Interviewer: The target is a universal stress protein from Archaea, possibly a single domain of it, with this sequence: MGKDVIEKVLVALDGSVGSIKALYMGVKLAKSLGSELKYVYIAPMNDIYQYDLVGEAQFEETLKSFKEEGRNLRELLSERGKRALEIANTSIKESGVVAEEIVRIGNNSEEIVKAAREIGTDIIIIGVNLPNPAFKNSTAQEVVESSPCSVLVVAPTWSTFISK

The starting design is a 64-residue minibinder: AILRLRFPSGQEVDIDLPPEPGEPGEIDLVLVLPRGPDGRRRITRPRVYPDRPDETVTIEHSPN

Co-folded model of the target and the binder:
Amino acid sequence: MGKDVIEKVLVALDGSVGSIKALYMGVKLAKSLGSELKYVYIAPMNDIYQYDLVGEAQFEETLKSFKEEGRNLRELLSERGKRALEIANTSIKESGVVAEEIVRIGNNSEEIVKAAREIGTDIIIIGVNLPNPAFKNSTAQEVVESSPCSVLVVAPTWSTFISK
Amino acid sequence: AILRLRFPSGQEVDIDLPPEPGEPGEIDLVLVLPRGPDGRRRITRPRVYPDRPDETVTIEHSPN
């Protein structure tokens, strides 16, 4: 399929200004192309508030319990993570686009690429924070190196999204 | 400013990049295509200035 058609768009969120701009672009692409839109939030284990001091074995047992009970991983997120998803939910509702929310826990770049492969994503949209160069030593650079599909990297140089 | 993405299907998508008061700036975008048959990725980095509302910057999204 040479990927002449963009049917599936995946936006990676981390709650930063860059990720909000990435979601804006994802919405525009999905609306214009009639594409499926999904956004994913990857929480590192140390960013999960209630488990920041817990060992790997206990964390794995908690994940197993959530899976067995059918619980949403969103419950494990820190307030930072929950706020990031709330901002995304608001933006999606205001746009009128239907989008699927995905929550994963683990290494940022690895989980983003894994999700893209599992979904069959045609383009990943990911934000990166300054300084220049925009994606050196970043999650975005790691995603670009491993991605099975096109990656649109968005640096938030717009004044409203630059930390003042 | 308007960022125009062109896809191999011939479809174009225009994305409004709204102007921001007090801080005009360059948007740093990088579009990276998957590796082509030669093992290389094509990278496009346009310079877009959102405080220029009549400006359209075009990027080709052309995997090969």

How does it sit on the target?

Designer: It has no placement that can be trusted. Every structure and every change in binding here is computed from modelled interfaces, not measured.

Interviewer: What do A1M and H61V do together, in the binder's first and fifth strands?

Designer: Predicted affinity stays about level. Both substitutions add hydrophobic character, but the binder still finds no reliable position, so the start remains the running best.

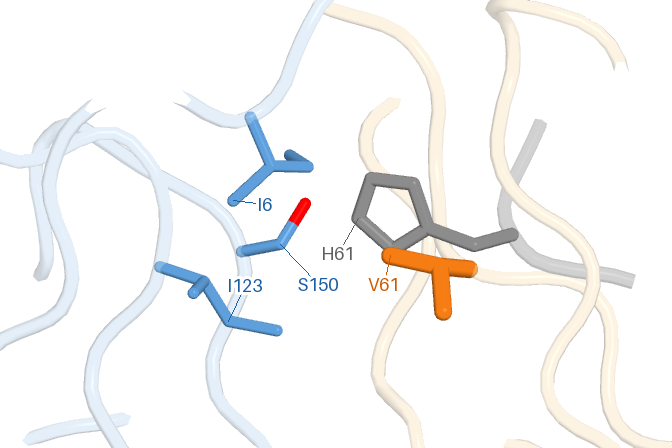
H61V is shown with target I6, I123 and S150; in close-ups the old side chain is gray, the new one orange and the target's residues blue. Dashes in these pictures mark polar contacts in a single prediction; only those that persist from model to model count as bonds in the text.

Interviewer: And L5Y, in the first strand?

Designer: It makes no real difference to predicted affinity. Tyrosine brings a ring and a hydroxyl, but with the docking still uncertain, neither can be assigned a partner.

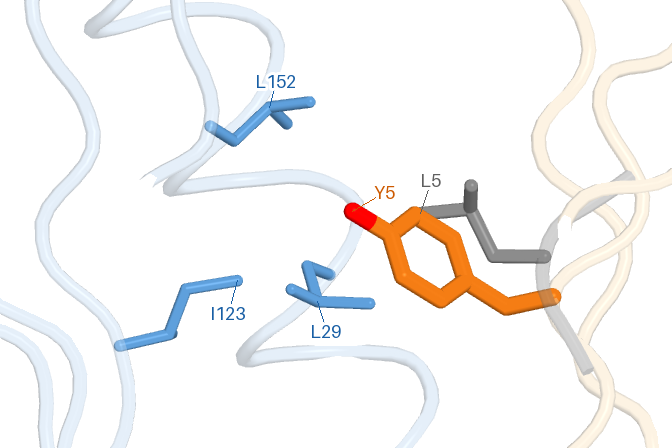
L5Y is shown with target L29, I123 and L152.

Interviewer: What about G25P, in a binder loop?

Designer: Predicted affinity is essentially unchanged. Proline restricts a backbone that glycine leaves flexible, yet no dependable binding arrangement emerges.

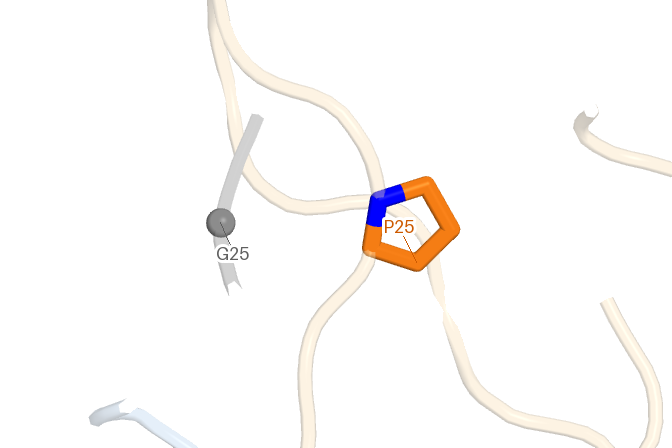
G25P is shown with the old binder laid onto the new pose and no target residue close enough to draw.

Interviewer: How does D28V fare, in the third strand?

Designer: The predicted affinity hardly moves. Valine removes a charge and generally suits strands, but the binder's placement remains unresolved.

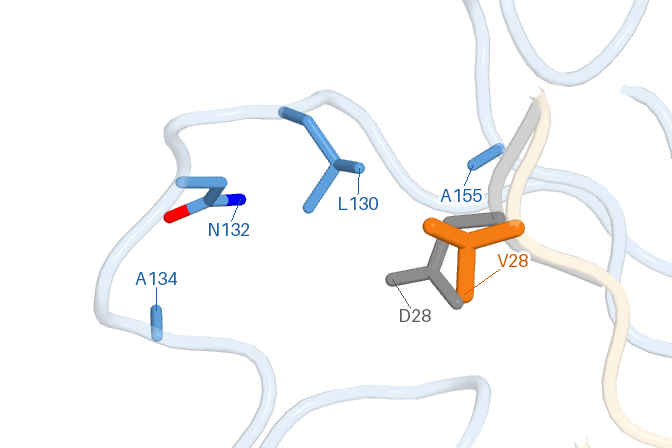
D28V is shown with target L130, N132, A134 and A155.

Interviewer: What happens with L5G and L29D?

Designer: Predicted affinity decreases. Neither this variant nor the start docks convincingly, so contacts cannot explain it. Losing these leucines from the first and third strands might weaken the binder's fold. None of the substitutions so far is kept.

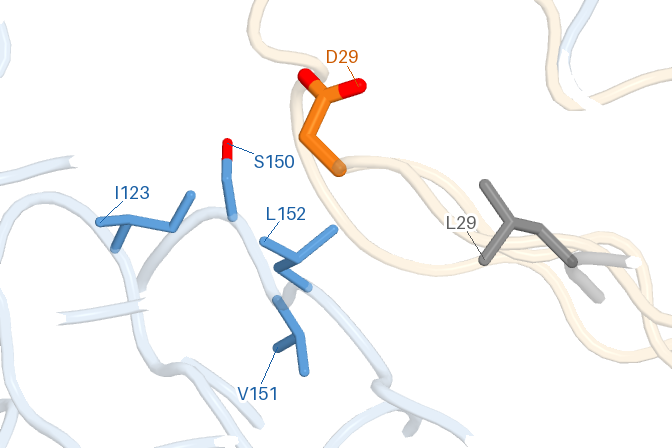
L29D is shown with target I123, S150, V151 and L152, the old binder laid onto the new pose.

Interviewer: And E26R, in the third strand?

Designer: Predicted affinity increases greatly, and this becomes the running best. The binder now has a definable interface, including its Q11 against target L33 and its V30 against target V153. R26 itself makes no consistent contact, so no direct interaction accounts for the gain. Removing glutamate's negative charge may matter, but that is an inference.

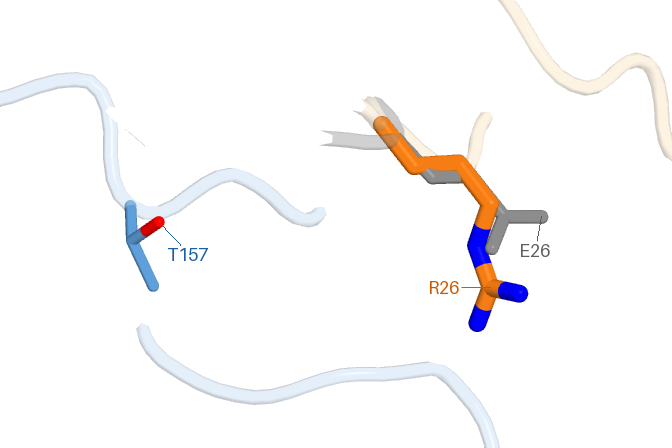
E26R is shown with target T157.

Interviewer: What comes of adding G36S, in a loop, and P46V, in the fourth strand?

Designer: There is a plain increase in predicted affinity, and both join E26R in the running best. Neither position steadily touches the target, before or after. Elsewhere, binder R26 gains a backbone-to-backbone hydrogen bond with target T157, while the Q11 and V30 packing fades and binder R41 loses a hydrogen bond to the backbone of target S147. The pair may act through the binder's shape, since valine suits a strand better than proline, but neither can be credited alone.

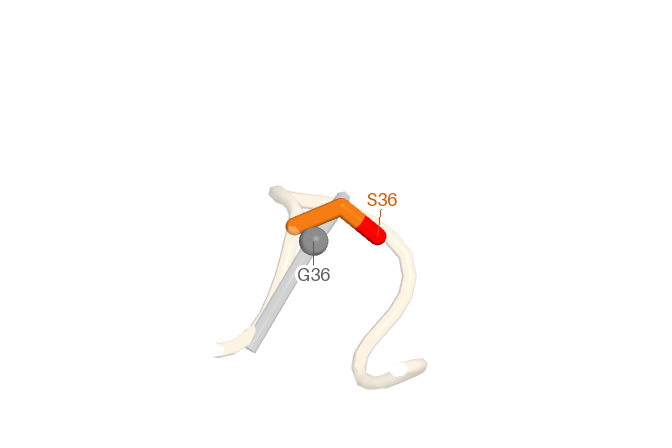
G36S is shown with no target residue close enough to draw.

Interviewer: What about E23L with L33D, both in binder loops?

Designer: That variant decreases predicted affinity and is set aside. Binder E23 rests against target V17 and forms a salt bridge with target K21; leucine cannot pair with that charge and lies against target Y24 instead. Binder L33 only grazes target S150, whereas aspartate hydrogen-bonds to it. The binder also shifts, and its F7 and V13 lose packing on target L33 and L29, respectively. The lost salt bridge is a plausible cost, though not an isolated one.

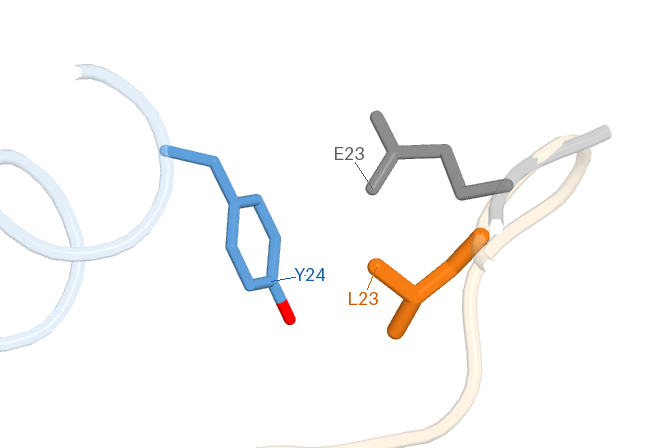
E23L is shown with target Y24, the old binder laid onto the new pose.

Interviewer: And L31V, in the third strand, with P34K in the following loop?

Designer: Predicted affinity decreases sharply. Binder L31 packs against target L152, which the shorter valine scarcely reaches. Binder P34 sits against target C149 and S150; lysine keeps the C149 contact, hydrogen-bonds through its backbone to S150 and forms a salt bridge with target D4. But the binder moves, losing its E23 salt bridge and the packing of its P24 on target P156. The new polar contacts apparently cannot make up for the disturbed fit.

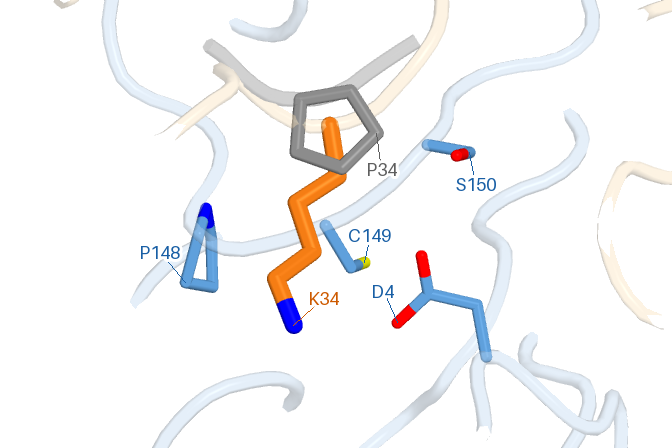
P34K is shown with target D4, P148, C149 and S150.

Interviewer: How do Q11Y, in the second strand, and R41N, in a loop, turn out?

Designer: They bring a decrease in predicted affinity. Binder Q11 brushes target S32 and L33, and binder R41 hydrogen-bonds to the backbone of target V144. Neither replacement holds a contact, and asparagine is probably too short to reach that backbone. As the binder shifts, its V13 and I15 also lose packing on target L29 and M25, respectively.

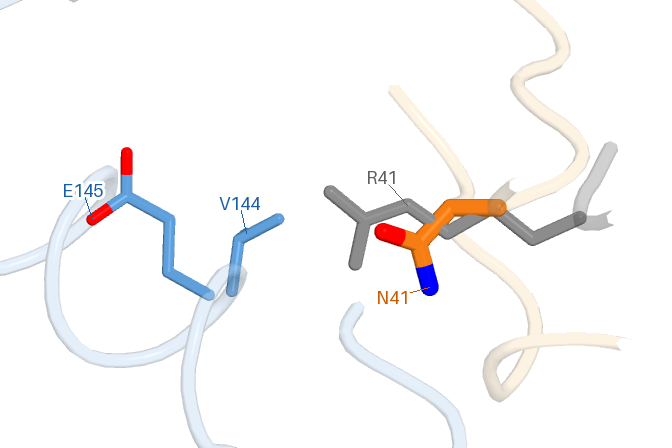
R41N is shown with target V144 and E145.

Interviewer: What about L3W, in the first strand, with L31A?

Designer: Predicted affinity decreases steeply, and the binder no longer docks reliably. Its L3 makes only glancing contact with target M25, and tryptophan may crowd that region. Alanine removes most of the side chain that meets target L152. Both variants that shorten L31 have much lower predicted affinity, which suggests its reach matters, though each carries another substitution.

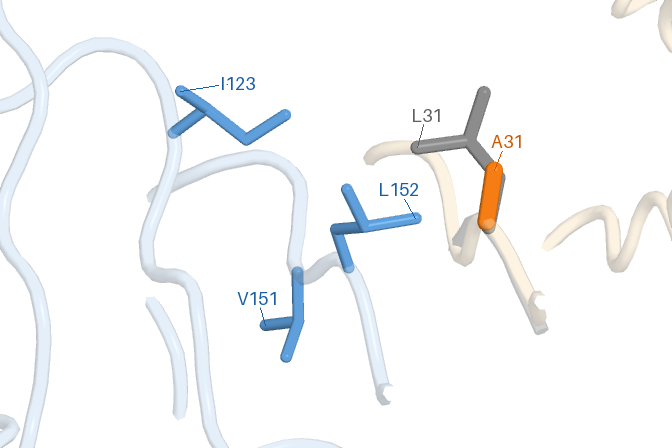
L31A is shown with target I123, V151 and L152.

Interviewer: And L3M with I15P, the latter in the second strand?

Designer: A large decrease in predicted affinity follows, again with no trustworthy placement. Methionine is a mild replacement for the lightly touching L3. Binder I15, however, packs against target M25 and K28, and proline both alters that surface and removes a backbone hydrogen-bond donor from a strand. It is the likelier cause, but the pair does not prove it.

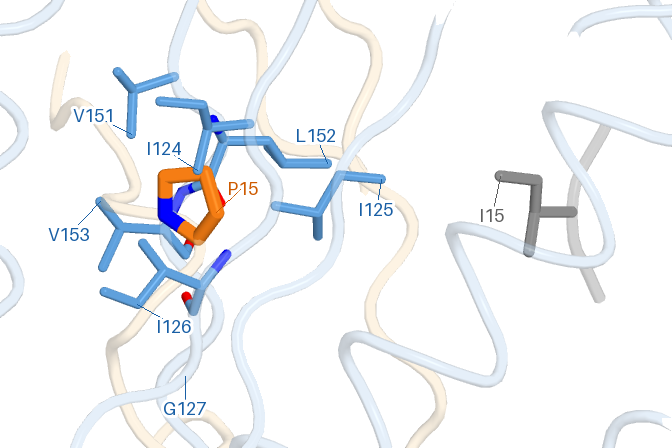
I15P is shown with target I124 to G127 and V151 to V153, the variant laid onto the earlier design's pose.

Interviewer: What does the neighbouring D16F do by itself?

Designer: It decreases predicted affinity. Binder residue 16 hydrogen-bonds to target Y24 through its backbone, and phenylalanine preserves that bond without adding packing. Elsewhere, binder H61 loses contact with target I6. The local contacts do not explain the decrease, though an exposed hydrophobic ring may be less suitable than aspartate here.

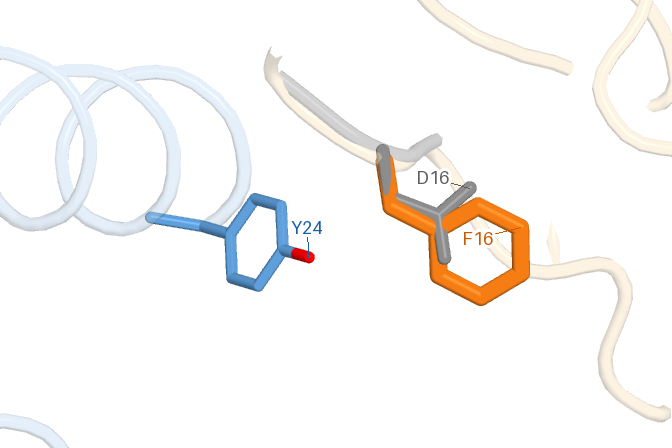
D16F is shown with target Y24.

Interviewer: How about F7I, in the first strand, with P18E in a loop?

Designer: Predicted affinity decreases by a wide margin. Binder F7 spans target I6 and L33, while the smaller isoleucine retains only L33. Position 18 just skims target Y24 as either residue. Binder I15 also loses target M25, P24 loses target P156, and R26 loses its backbone bond to target T157. The missing ring, a loop loosened without proline, or both could be responsible.

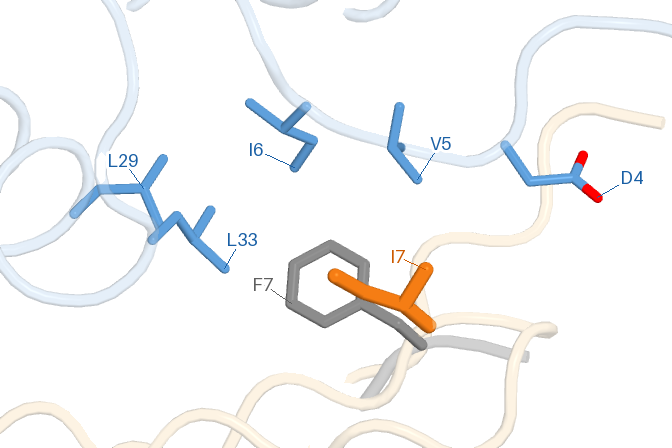
F7I is shown with target D4, V5, I6, L29 and L33.

Interviewer: Returning to binder position 26, what does R26Q do?

Designer: Predicted affinity holds about steady, so the running best keeps arginine. Glutamine preserves the backbone bond and packing with target T157, and adds hydrogen bonds to the backbone of target T157 and S159. A positive charge therefore seems unnecessary here.

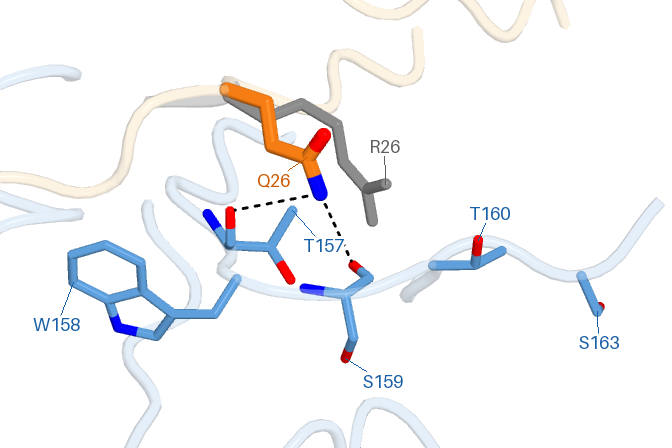
R26Q is shown with target T157, W158, S159, T160 and S163.

Interviewer: And R26L?

Designer: Here the decrease in predicted affinity is large. Leucine makes only faint contact with target A155 and T157, and the backbone bond disappears. The binder shifts, pulling its L17 off target Y24 and M25 and its F7 off target L33. Taking glutamate, arginine, glutamine and leucine together, this position appears to prefer a long polar side chain that can donate hydrogen bonds and is not negatively charged.

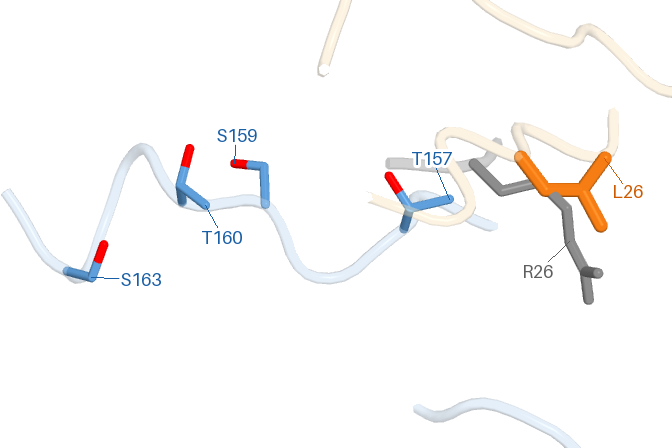
R26L is shown with target T157, S159, T160 and S163.

Interviewer: Which design is best overall?

Designer: The one carrying E26R, G36S and P46V, which has a confidently modelled interface and far higher predicted affinity than the start: AILRLRFPSGQEVDIDLPPEPGEPGRIDLVLVLPRSPDGRRRITRVRVYPDRPDETVTIEHSPN

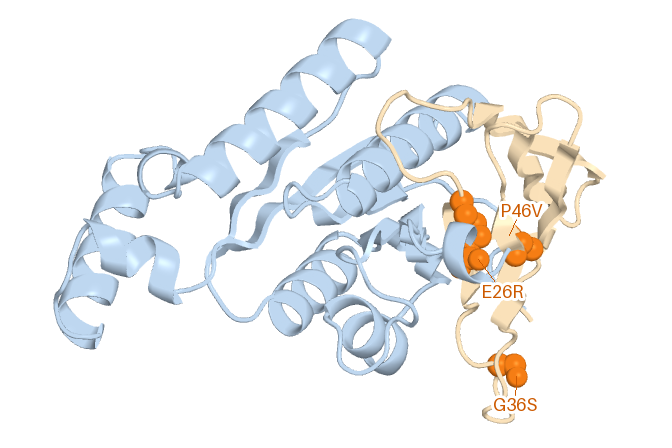
The whole final complex is shown with the target pale blue, the binder pale orange and the side chains that differ from the start as orange spheres.

Interviewer: What does this target want from a binder?

Designer: The predictions favor a strand that pairs with the target's own. Binder R26, D28, V30 and V32 make backbone hydrogen bonds with target T157, A155, V153 and V151, respectively. Between them, the hydrophobic binder L29 packs against target M25 and V154, and binder L31 against target L152.

Alongside, the modelled interface covers a target helix with hydrophobic side chains: binder V13, I15 and L17 lie across target Y24, M25, K28, L29, S32 and L33, while the ring of binder F7 bridges target I6 and L33. At the edges, binder P24 and P34 pack near the two ends of the target strand, the acidic E23 meets target K21, and the long R41 reaches the backbone of target V144.

The clearest preferences come from single substitutions: arginine or glutamine over glutamate or leucine at binder position 26, and aspartate over phenylalanine at 16. On the weaker evidence of paired substitutions, the predictions favor keeping S36 with V46, and avoiding smaller side chains at 7, 31 or 41, proline at 15, and loss of the charge at 23.